The target was a bacterial hemerythrin-like domain-containing protein.

Target sequence: MAIIWTQDLNTGIDIIDKQHVQIVDYINQLDGERDRKAIGSILENLIDYTLSHFSFEESLAEDAGYKLLNPHKKVHEMFIQKVNEYKHRFDSGEEVADEIEKLLTSWLVNHIKRDDADYAPTVKAHLSGQNKGGWLARSLKKFFG

Starting minibinder sequence: SPEAARDREAIISIRYFLKRFEHNPFPEEFLAHLEQYAGSKNPEVQALLAEYRTLVEARKAAQ

This is the structural model for those sequences.
């Protein structure tokens, strides 16, 4: 089932919210997709984008002094581990696209609402400082390339 | 001290995952991670680990 973007998913950090919308778009591309070549491409794009997103998010939270960064990073690490396990099963020929879509949908919504919302006040306060554009540009270039 | 810093890290981490347990899709995997703190002599670390273990076992019994 496709994810519908709702306002309670917005962290209020514009660049993070835009990255989350892009991840939702990749997840929604899986909905109803049955061609294995297309599914494989979507998964590759999703994994690559999510890795960049997590690295950017962790760097941003670290620079902002978010005190729960370490357990937050473990959440990211565990998610990537699970997605890689599904990718391996997919590459071995298993029909896992519906299972992957269900996992990703549930996980992402809960992660944004439970983990990302927790850092949002700290990061927003950090970014409200003047002259933060250069720092954001450097971080985007570093992690998204 | 290194032990005190590790105990503070353990308390922060276990509390983080206890608070979020209801919607955690990977509770056994996070338990395996938190077991790195099982050797702590800090009674709060031990109590928090025991609480997390209890929640994992209750979830398994309900499946």
């Amino acid at each position: 089932m496709a994810i519908i973007w709702t306002q309670d998913l917005n962290t209020g950090i514009d660049i993070i919210d835009k990255q989350h919308v892009q991840i939702v778009d990749y997840i929604n591309q899986l909905d109803g997709e049955r061609d294995r070549k297309a599914i494989g491409s979507i998964l590759e794009n999703l994994i690559d984008y999510t890795l960049s997103h997590f690295s950017f998010e962790e760097s941003l939270a670290e620079d902002a002094g978010y005190k729960l960064l370490n357990p937050h990073k473990k959440v990211h690490e565990m998610f990537i581990q699970k997605v890689n396990e599904y990718k391996h099963r997919f590459d071995s020929g298993e029909e896992v696209a519906d299972e992957i879509e269900k996992l990703l949908t549930s996980w992402l919504v809960n992660h944004i609402k439970r983990d990302d919302a927790d850092y949002a006040p700290t990061v927003k306060a950090h970014l409200s400082g003047q002259n933060k554009g250069g720092w954001l540009a450097r971080s985007l270039k570093k992690f998204f390339g | 001290s290194p032990e005190a810093a590790r105990d503070r890290e353990a308390i922060i981490s276990i509390r983080y995952f206890l608070k979020r347990f209801e919607h955690n899709p990977f509770p056994e995997e996070f338990l395996a991670h938190l077991e790195q703190y099982a050797g702590s002599k800090n009674p709060e670390v031990q109590a928090l680990l025991a609480e997390y273990r209890t929640l994992v076992e209750a979830r398994k019994a309900a499946q």

All structures and binding effects described here were computed, and none was measured.

## Design 1: S13I and R20Q

Both mutations lay in the binder's first helix. Ser13 had grazed target Pro71, while Arg20 had formed salt bridges with target Asp115 and Asp118 and a hydrogen bond to the Arg114 backbone. If made together, they would probably compromise binding severely, so the starting design was kept.

Ile13 reached Pro71 and Lys74, but Gln20 managed only a hydrogen bond to Asp115. Losing the charge pairs may have outweighed the added nonpolar contact.

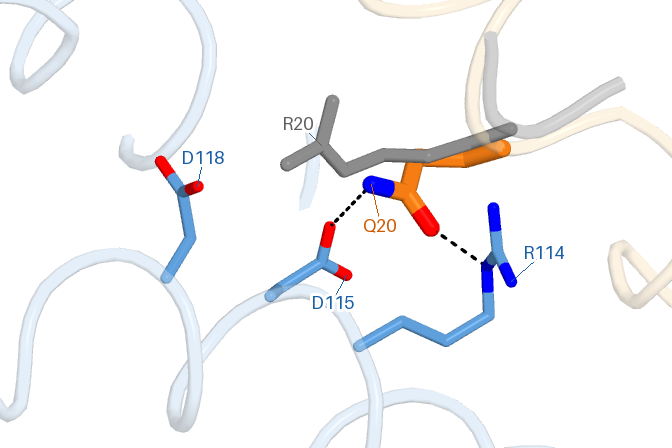
R20Q near target Arg114, Asp115 and Asp118, with the old side chain in gray, the new one in orange and target residues in blue. Throughout, dashed lines are the polar contacts of just the one model drawn; only those that persist from model to model count as bonds in the text.

## Design 2: S13M and F30E

Binder Ser13 was changed again, along with Phe30, which had rested against target Lys74, Val75 and Met78 from the second helix. This pair was predicted to help binding, and it became the best design so far.

Met13 contacted Pro71 and Lys74, while Glu30 retained only Met78. Binder Phe17 shifted toward Met78, and Ile12 gained contact with Pro71. Fuller coverage of Pro71 may have helped, although neither mutation was tested alone.

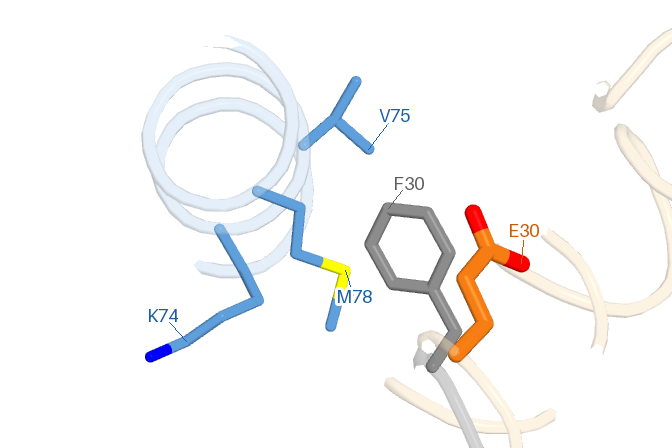
F30E with target Lys74, Val75 and Met78.

## Design 3: R20D and H33D

In the best design so far, binder Arg20 touched target Val75 and paired with Asp115, while His33 in the second helix lay against target Lys74 and Met78. Predicted binding after the two mutations was much weaker.

Asp33 kept its neighbors and added a salt bridge to Lys74. Asp20, however, touched only Arg114, and binder His23 lost its hold on that residue. Placing a negative charge near the target's aspartates was a likely cost.

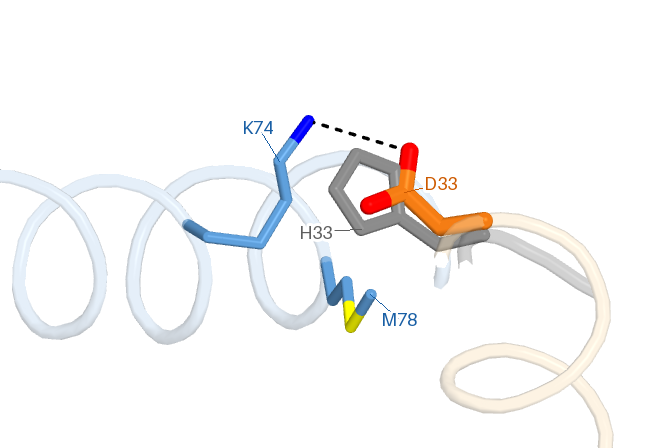
H33D with target Lys74 and Met78.

## Design 4: R20K

This mutation kept the positive charge at binder position 20, where arginine had contacted target Val75 and Asp115. It yielded a binder expected to grip the target far less firmly than the best design so far.

Lys20 hydrogen-bonded to the Arg114 backbone but made no salt bridge with Asp115, and binder His23 lost its hydrogen bond to Arg114. Charge alone seemed insufficient, perhaps because the site required the reach and branched tip of arginine.

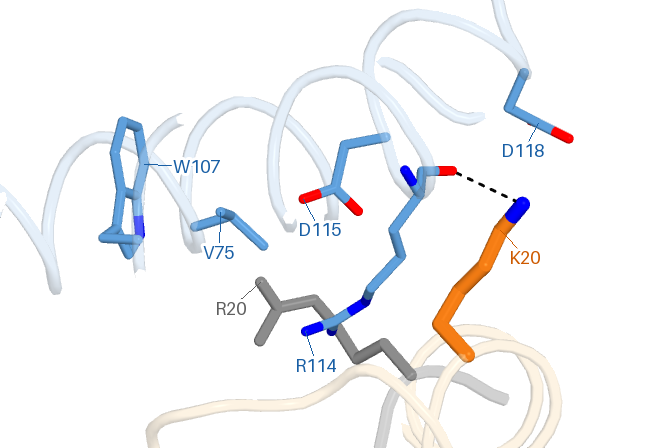
R20K with target Val75, Arg114, Asp115 and Asp118.

## Design 5: K19R

Lys19, in the binder's first helix, had formed a salt bridge with target Asp118. With K19R, predicted binding ranked alongside that of the best design so far, and lysine was retained.

Arg19 made the same salt bridge, suggesting that either positive side chain could serve here.

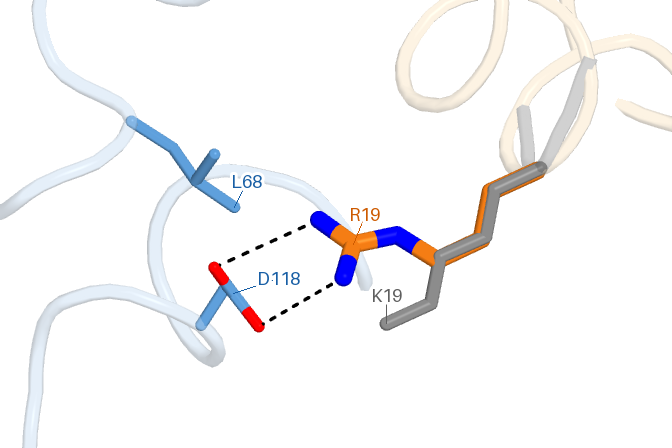
K19R with target Leu68 and Asp118.

## Design 6: M13L and F26A

Binder Met13 had touched target Pro71 and Lys74, and Phe26, in the loop between the first two helices, had touched target Lys82, Leu103 and Trp107. Making both mutations would probably impair binding greatly.

Leu13 preserved methionine's contacts, whereas Ala26 made no lasting ones, and binder Pro25 came away from Trp107. Removing the ring from this largely nonpolar patch was the likelier cause.

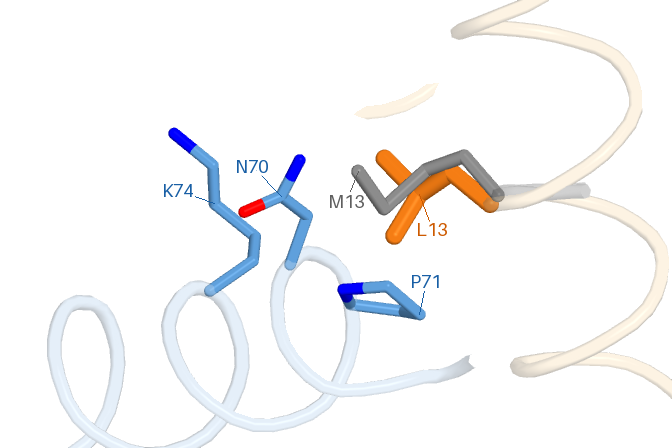
M13L with target Asn70, Pro71 and Lys74.

## Design 7: Y16A and K19L

Tyr16, in the binder's first helix, had contacted target Leu68 and Pro71 and hydrogen-bonded to Asp115, while Lys19 had paired with target Asp118. These mutations were predicted to hurt binding badly.

Ala16 reached only Pro71, and Leu19 had a backbone hydrogen bond to Arg114 in place of the salt bridge. The loss of the ring, the charge or both could have been responsible.

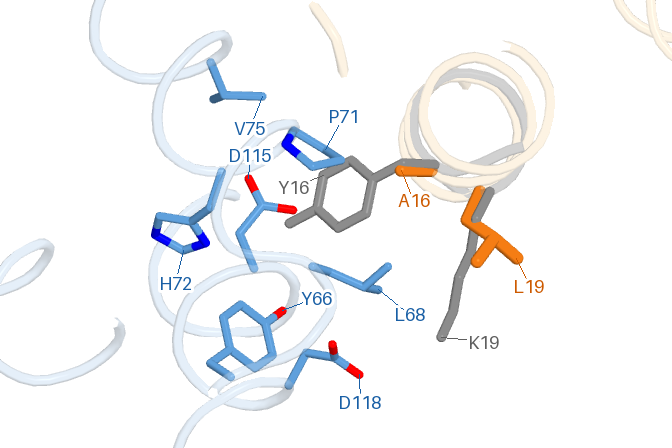
Y16A and K19L with target Leu68, Pro71, Asp115 and Asp118.

## Design 8: R20F and E29N

Binder Arg20 had formed a salt bridge with target Asp115, and Glu29 in the second helix had formed one with target Lys82. Modelled binding after both mutations was weaker.

Phe20 lay against Arg114 and Asp118, Asn29 only brushed Met78 and Lys82, and binder His23 lost contact with Arg114. The two lost salt bridges probably contributed, although the contacts did not explain why the decline was milder than with R20K.

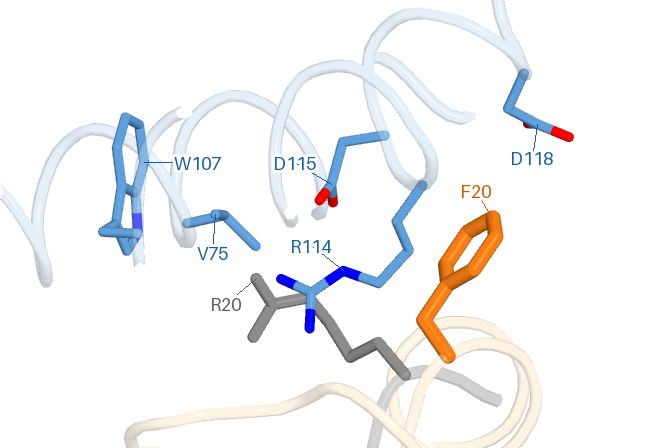
R20F with target Val75, Arg114, Asp115 and Asp118.

## Design 9: F17H

Phe17, in the binder's first helix, had rested against target Lys74 and Met78. F17H yielded a binder predicted to hold the target less firmly than the best design so far.

His17 barely reached Lys74 and Val75, and binder His33 also lost Met78. The smaller, more polar ring was probably a poorer cover for the methionine.

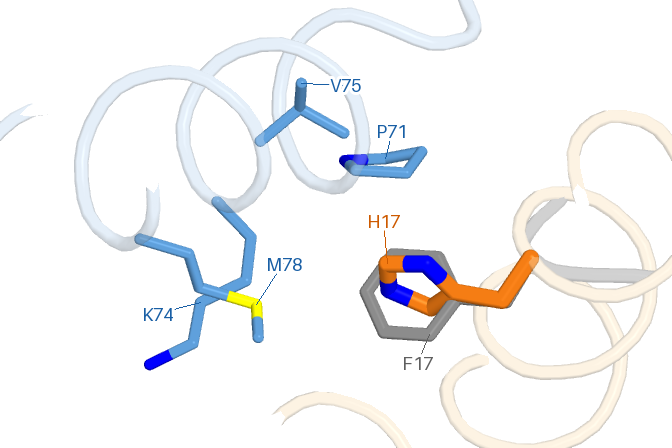
F17H with target Lys74, Val75 and Met78.

## Design 10: F17A and E30D

Both mutations shortened binder side chains that had touched target Met78, with Phe17 also touching Lys74. The resulting design ranked far below the best design so far in predicted binding.

Ala17 had no persistent target contact, Asp30 only skimmed Met78, and binder Phe26 lost target Trp107. Uncovering Met78 from two positions plausibly accounted for the decline.

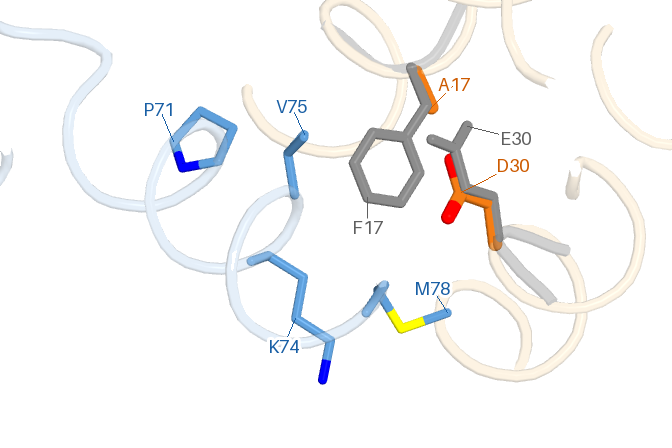
F17A and E30D with target Pro71, Lys74, Val75 and Met78.

## Design 11: Y16L

Leucine replaced binder Tyr16, which had spanned target Leu68, Pro71 and Asp115. If this mutation were made, binding would probably suffer severely.

Leu16 kept only Pro71, and binder Phe17 lost target Lys74. A nonpolar side chain without tyrosine's broad ring and hydroxyl appeared inadequate.

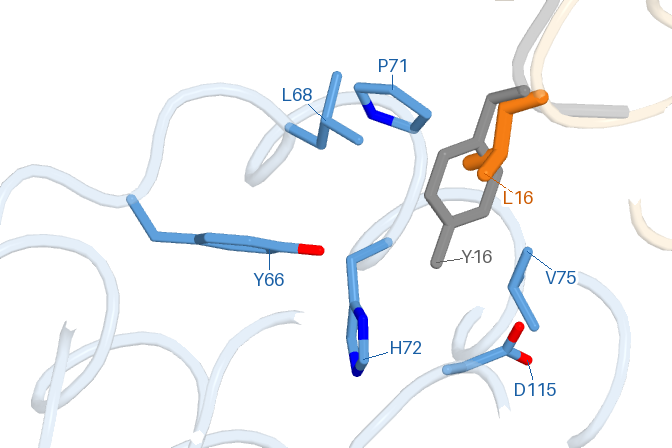
Y16L with target Leu68, Pro71 and Asp115.

## Design 12: I12F

Ile12, in the binder's first helix, had sat against target Pro71. Changing it to phenylalanine was predicted to harm binding greatly.

Phe12 contacted target Leu68 instead. The bulkier ring may have fitted poorly beside Pro71, but this one exchange did not readily explain so large an effect.

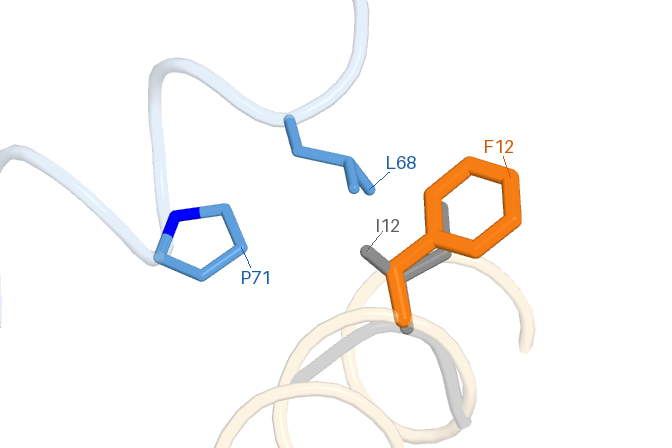
I12F with target Leu68 and Pro71.

## Design 13: Y16R

This mutation introduced a positive charge at binder position 16, where tyrosine had touched target Leu68 and Pro71 and hydrogen-bonded to Asp115. Computed binding afterward was much weaker.

Arg16 formed salt bridges with Asp115 and Asp118 and a hydrogen bond to the Arg114 backbone. However, it lost Leu68, while binder Phe17 lost Lys74 and His23 lost Arg114. The new charge pairs apparently could not replace the fit of the aromatic ring.

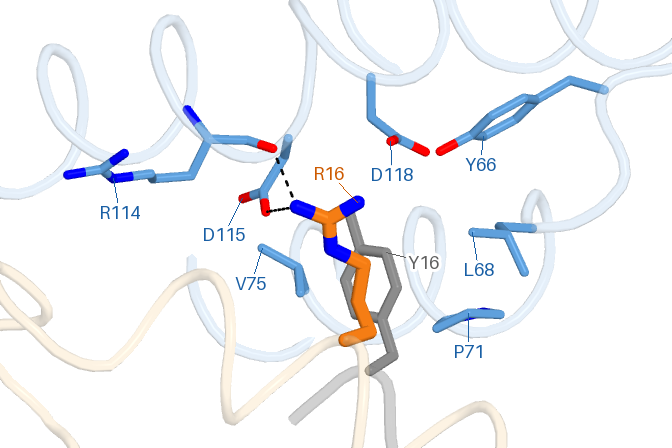
Y16R with target Leu68, Pro71, Arg114, Asp115 and Asp118.

## Design 14: E30D

Binder Glu30, which had lain against target Met78, was shortened by one methylene group. This yielded a binder expected to grip less firmly than the best design so far.

Asp30 scarcely reached Met78. Because the charge was unchanged, length probably mattered, as might aspartate's lower helix propensity. The decline was smaller than in design 10, implicating F17A in that larger loss.

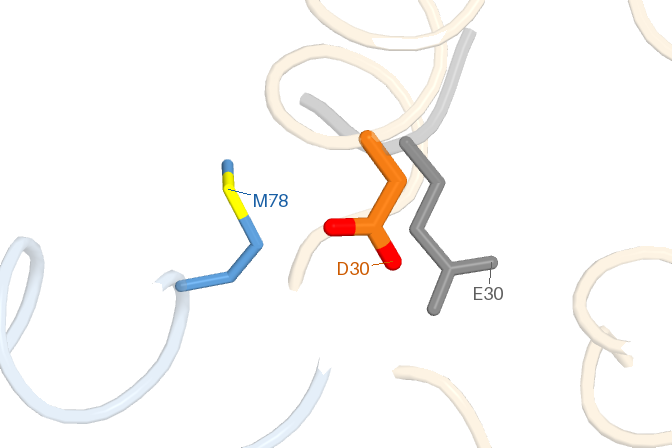
E30D with target Met78.

## Design 15: R20Q and H33F

Binder Arg20 had contacted target Val75 and Asp115, and His33 had contacted target Lys74 and Met78. With both mutations, the binder was predicted to rank far below the best design so far.

Phe33 kept histidine's partners, but Gln20 touched only Arg114, which binder His23 no longer reached. As with the other replacements of Arg20, the missing salt bridge to Asp115 was a likely cause.

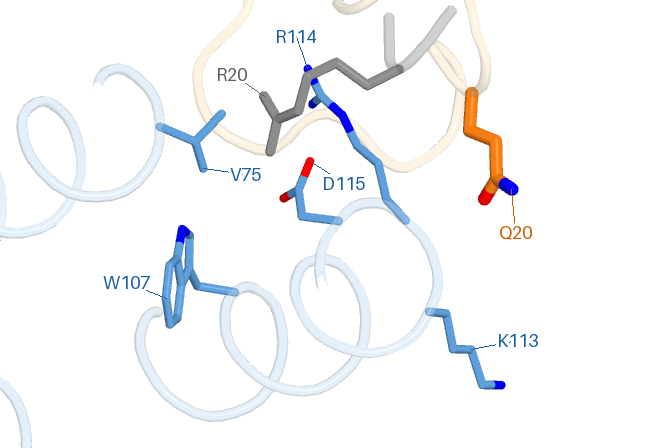
R20Q with target Val75, Arg114 and Asp115.

## Design 16: H23Y

His23, in the binder's loop, had touched target Asn110 and hydrogen-bonded to Arg114. A tyrosine here would probably improve binding, and H23Y was carried forward in the new best design so far.

Tyr23 kept contact with both residues and extended to hydrogen-bond with Asp115. Binder Tyr16 gave up Asp115 and engaged target His72, while Met13 lost Lys74. The longer side chain probably helped by reaching the aspartate while still covering its original site.

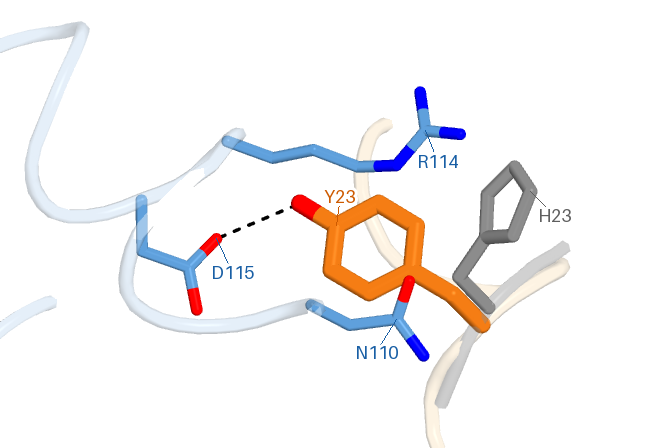
H23Y with target Asn110, Arg114 and Asp115.

## Design 17: F17Y

This mutation added a hydroxyl to binder Phe17, which had contacted target Lys74 and Met78. It was predicted to leave binding essentially unchanged, and phenylalanine was kept.

Tyr17 retained Met78 but not Lys74. Together with the histidine and alanine results, this suggested that a large aromatic ring against Met78 was the important feature.

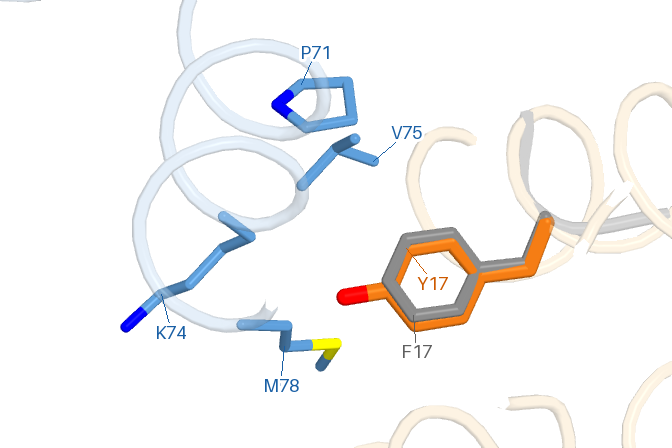
F17Y with target Lys74, Val75 and Met78.

## Design 18: Y16T and E30L

Binder Tyr16 had contacted target Leu68, Pro71 and Val75 and hydrogen-bonded to His72, while Glu30 had touched target Met78. Predicted binding after these mutations was far weaker.

The binder could not be placed reliably on the target, so no new contacts could be assigned. Earlier results at position 16 pointed to the loss of tyrosine, although E30L was never tested alone.

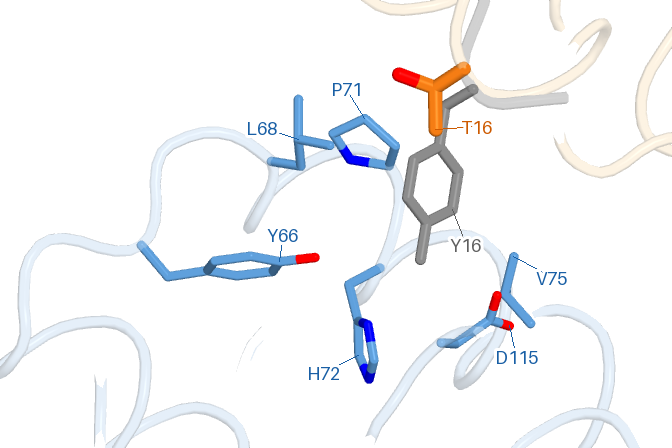
Y16T with target Leu68, Pro71, His72 and Val75.

## Final design and target preferences

Design 16, carrying S13M, H23Y and F30E, was the best overall. It was predicted to bind far better than the starting design, with a confidently modelled interface.

Final sequence: SPEAARDREAIIMIRYFLKRFEYNPFPEEELAHLEQYAGSKNPEVQALLAEYRTLVEARKAAQ

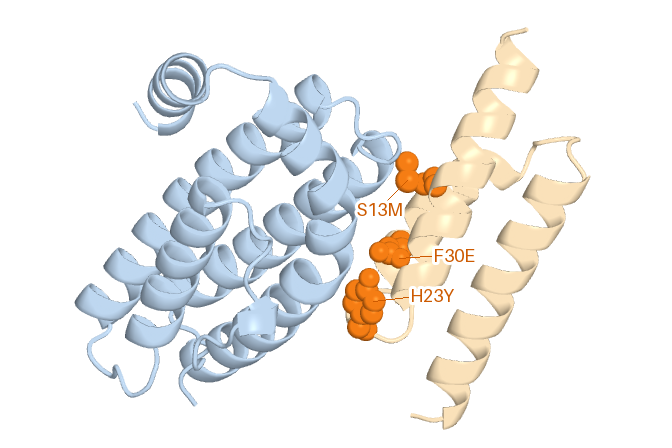
The final complex, with the target in pale blue, the binder in pale orange and side chains that differ from the start as orange spheres.

The predictions favored nonpolar and aromatic coverage of the target from Leu68 to Met78. This came from binder Ile12 and Met13 at Pro71, Tyr16 across Leu68, Pro71, His72 and Val75, and phenylalanine or tyrosine at position 17 against Met78. At target Asp115 and Asp118, they favored arginine specifically at binder position 20, tyrosine at 23, and lysine or arginine at 19. Glutamate was preferred to aspartate at position 30, beside Met78.

Paired mutations gave less direct support for binder Phe26 against target Lys82 and Leu103, and for Glu29 as a partner of Lys82. The predictions argued against replacing Tyr16 or Arg20, shrinking the rings at 17 or 26, and placing phenylalanine at 12, even where a mutation preserved charge or added salt bridges.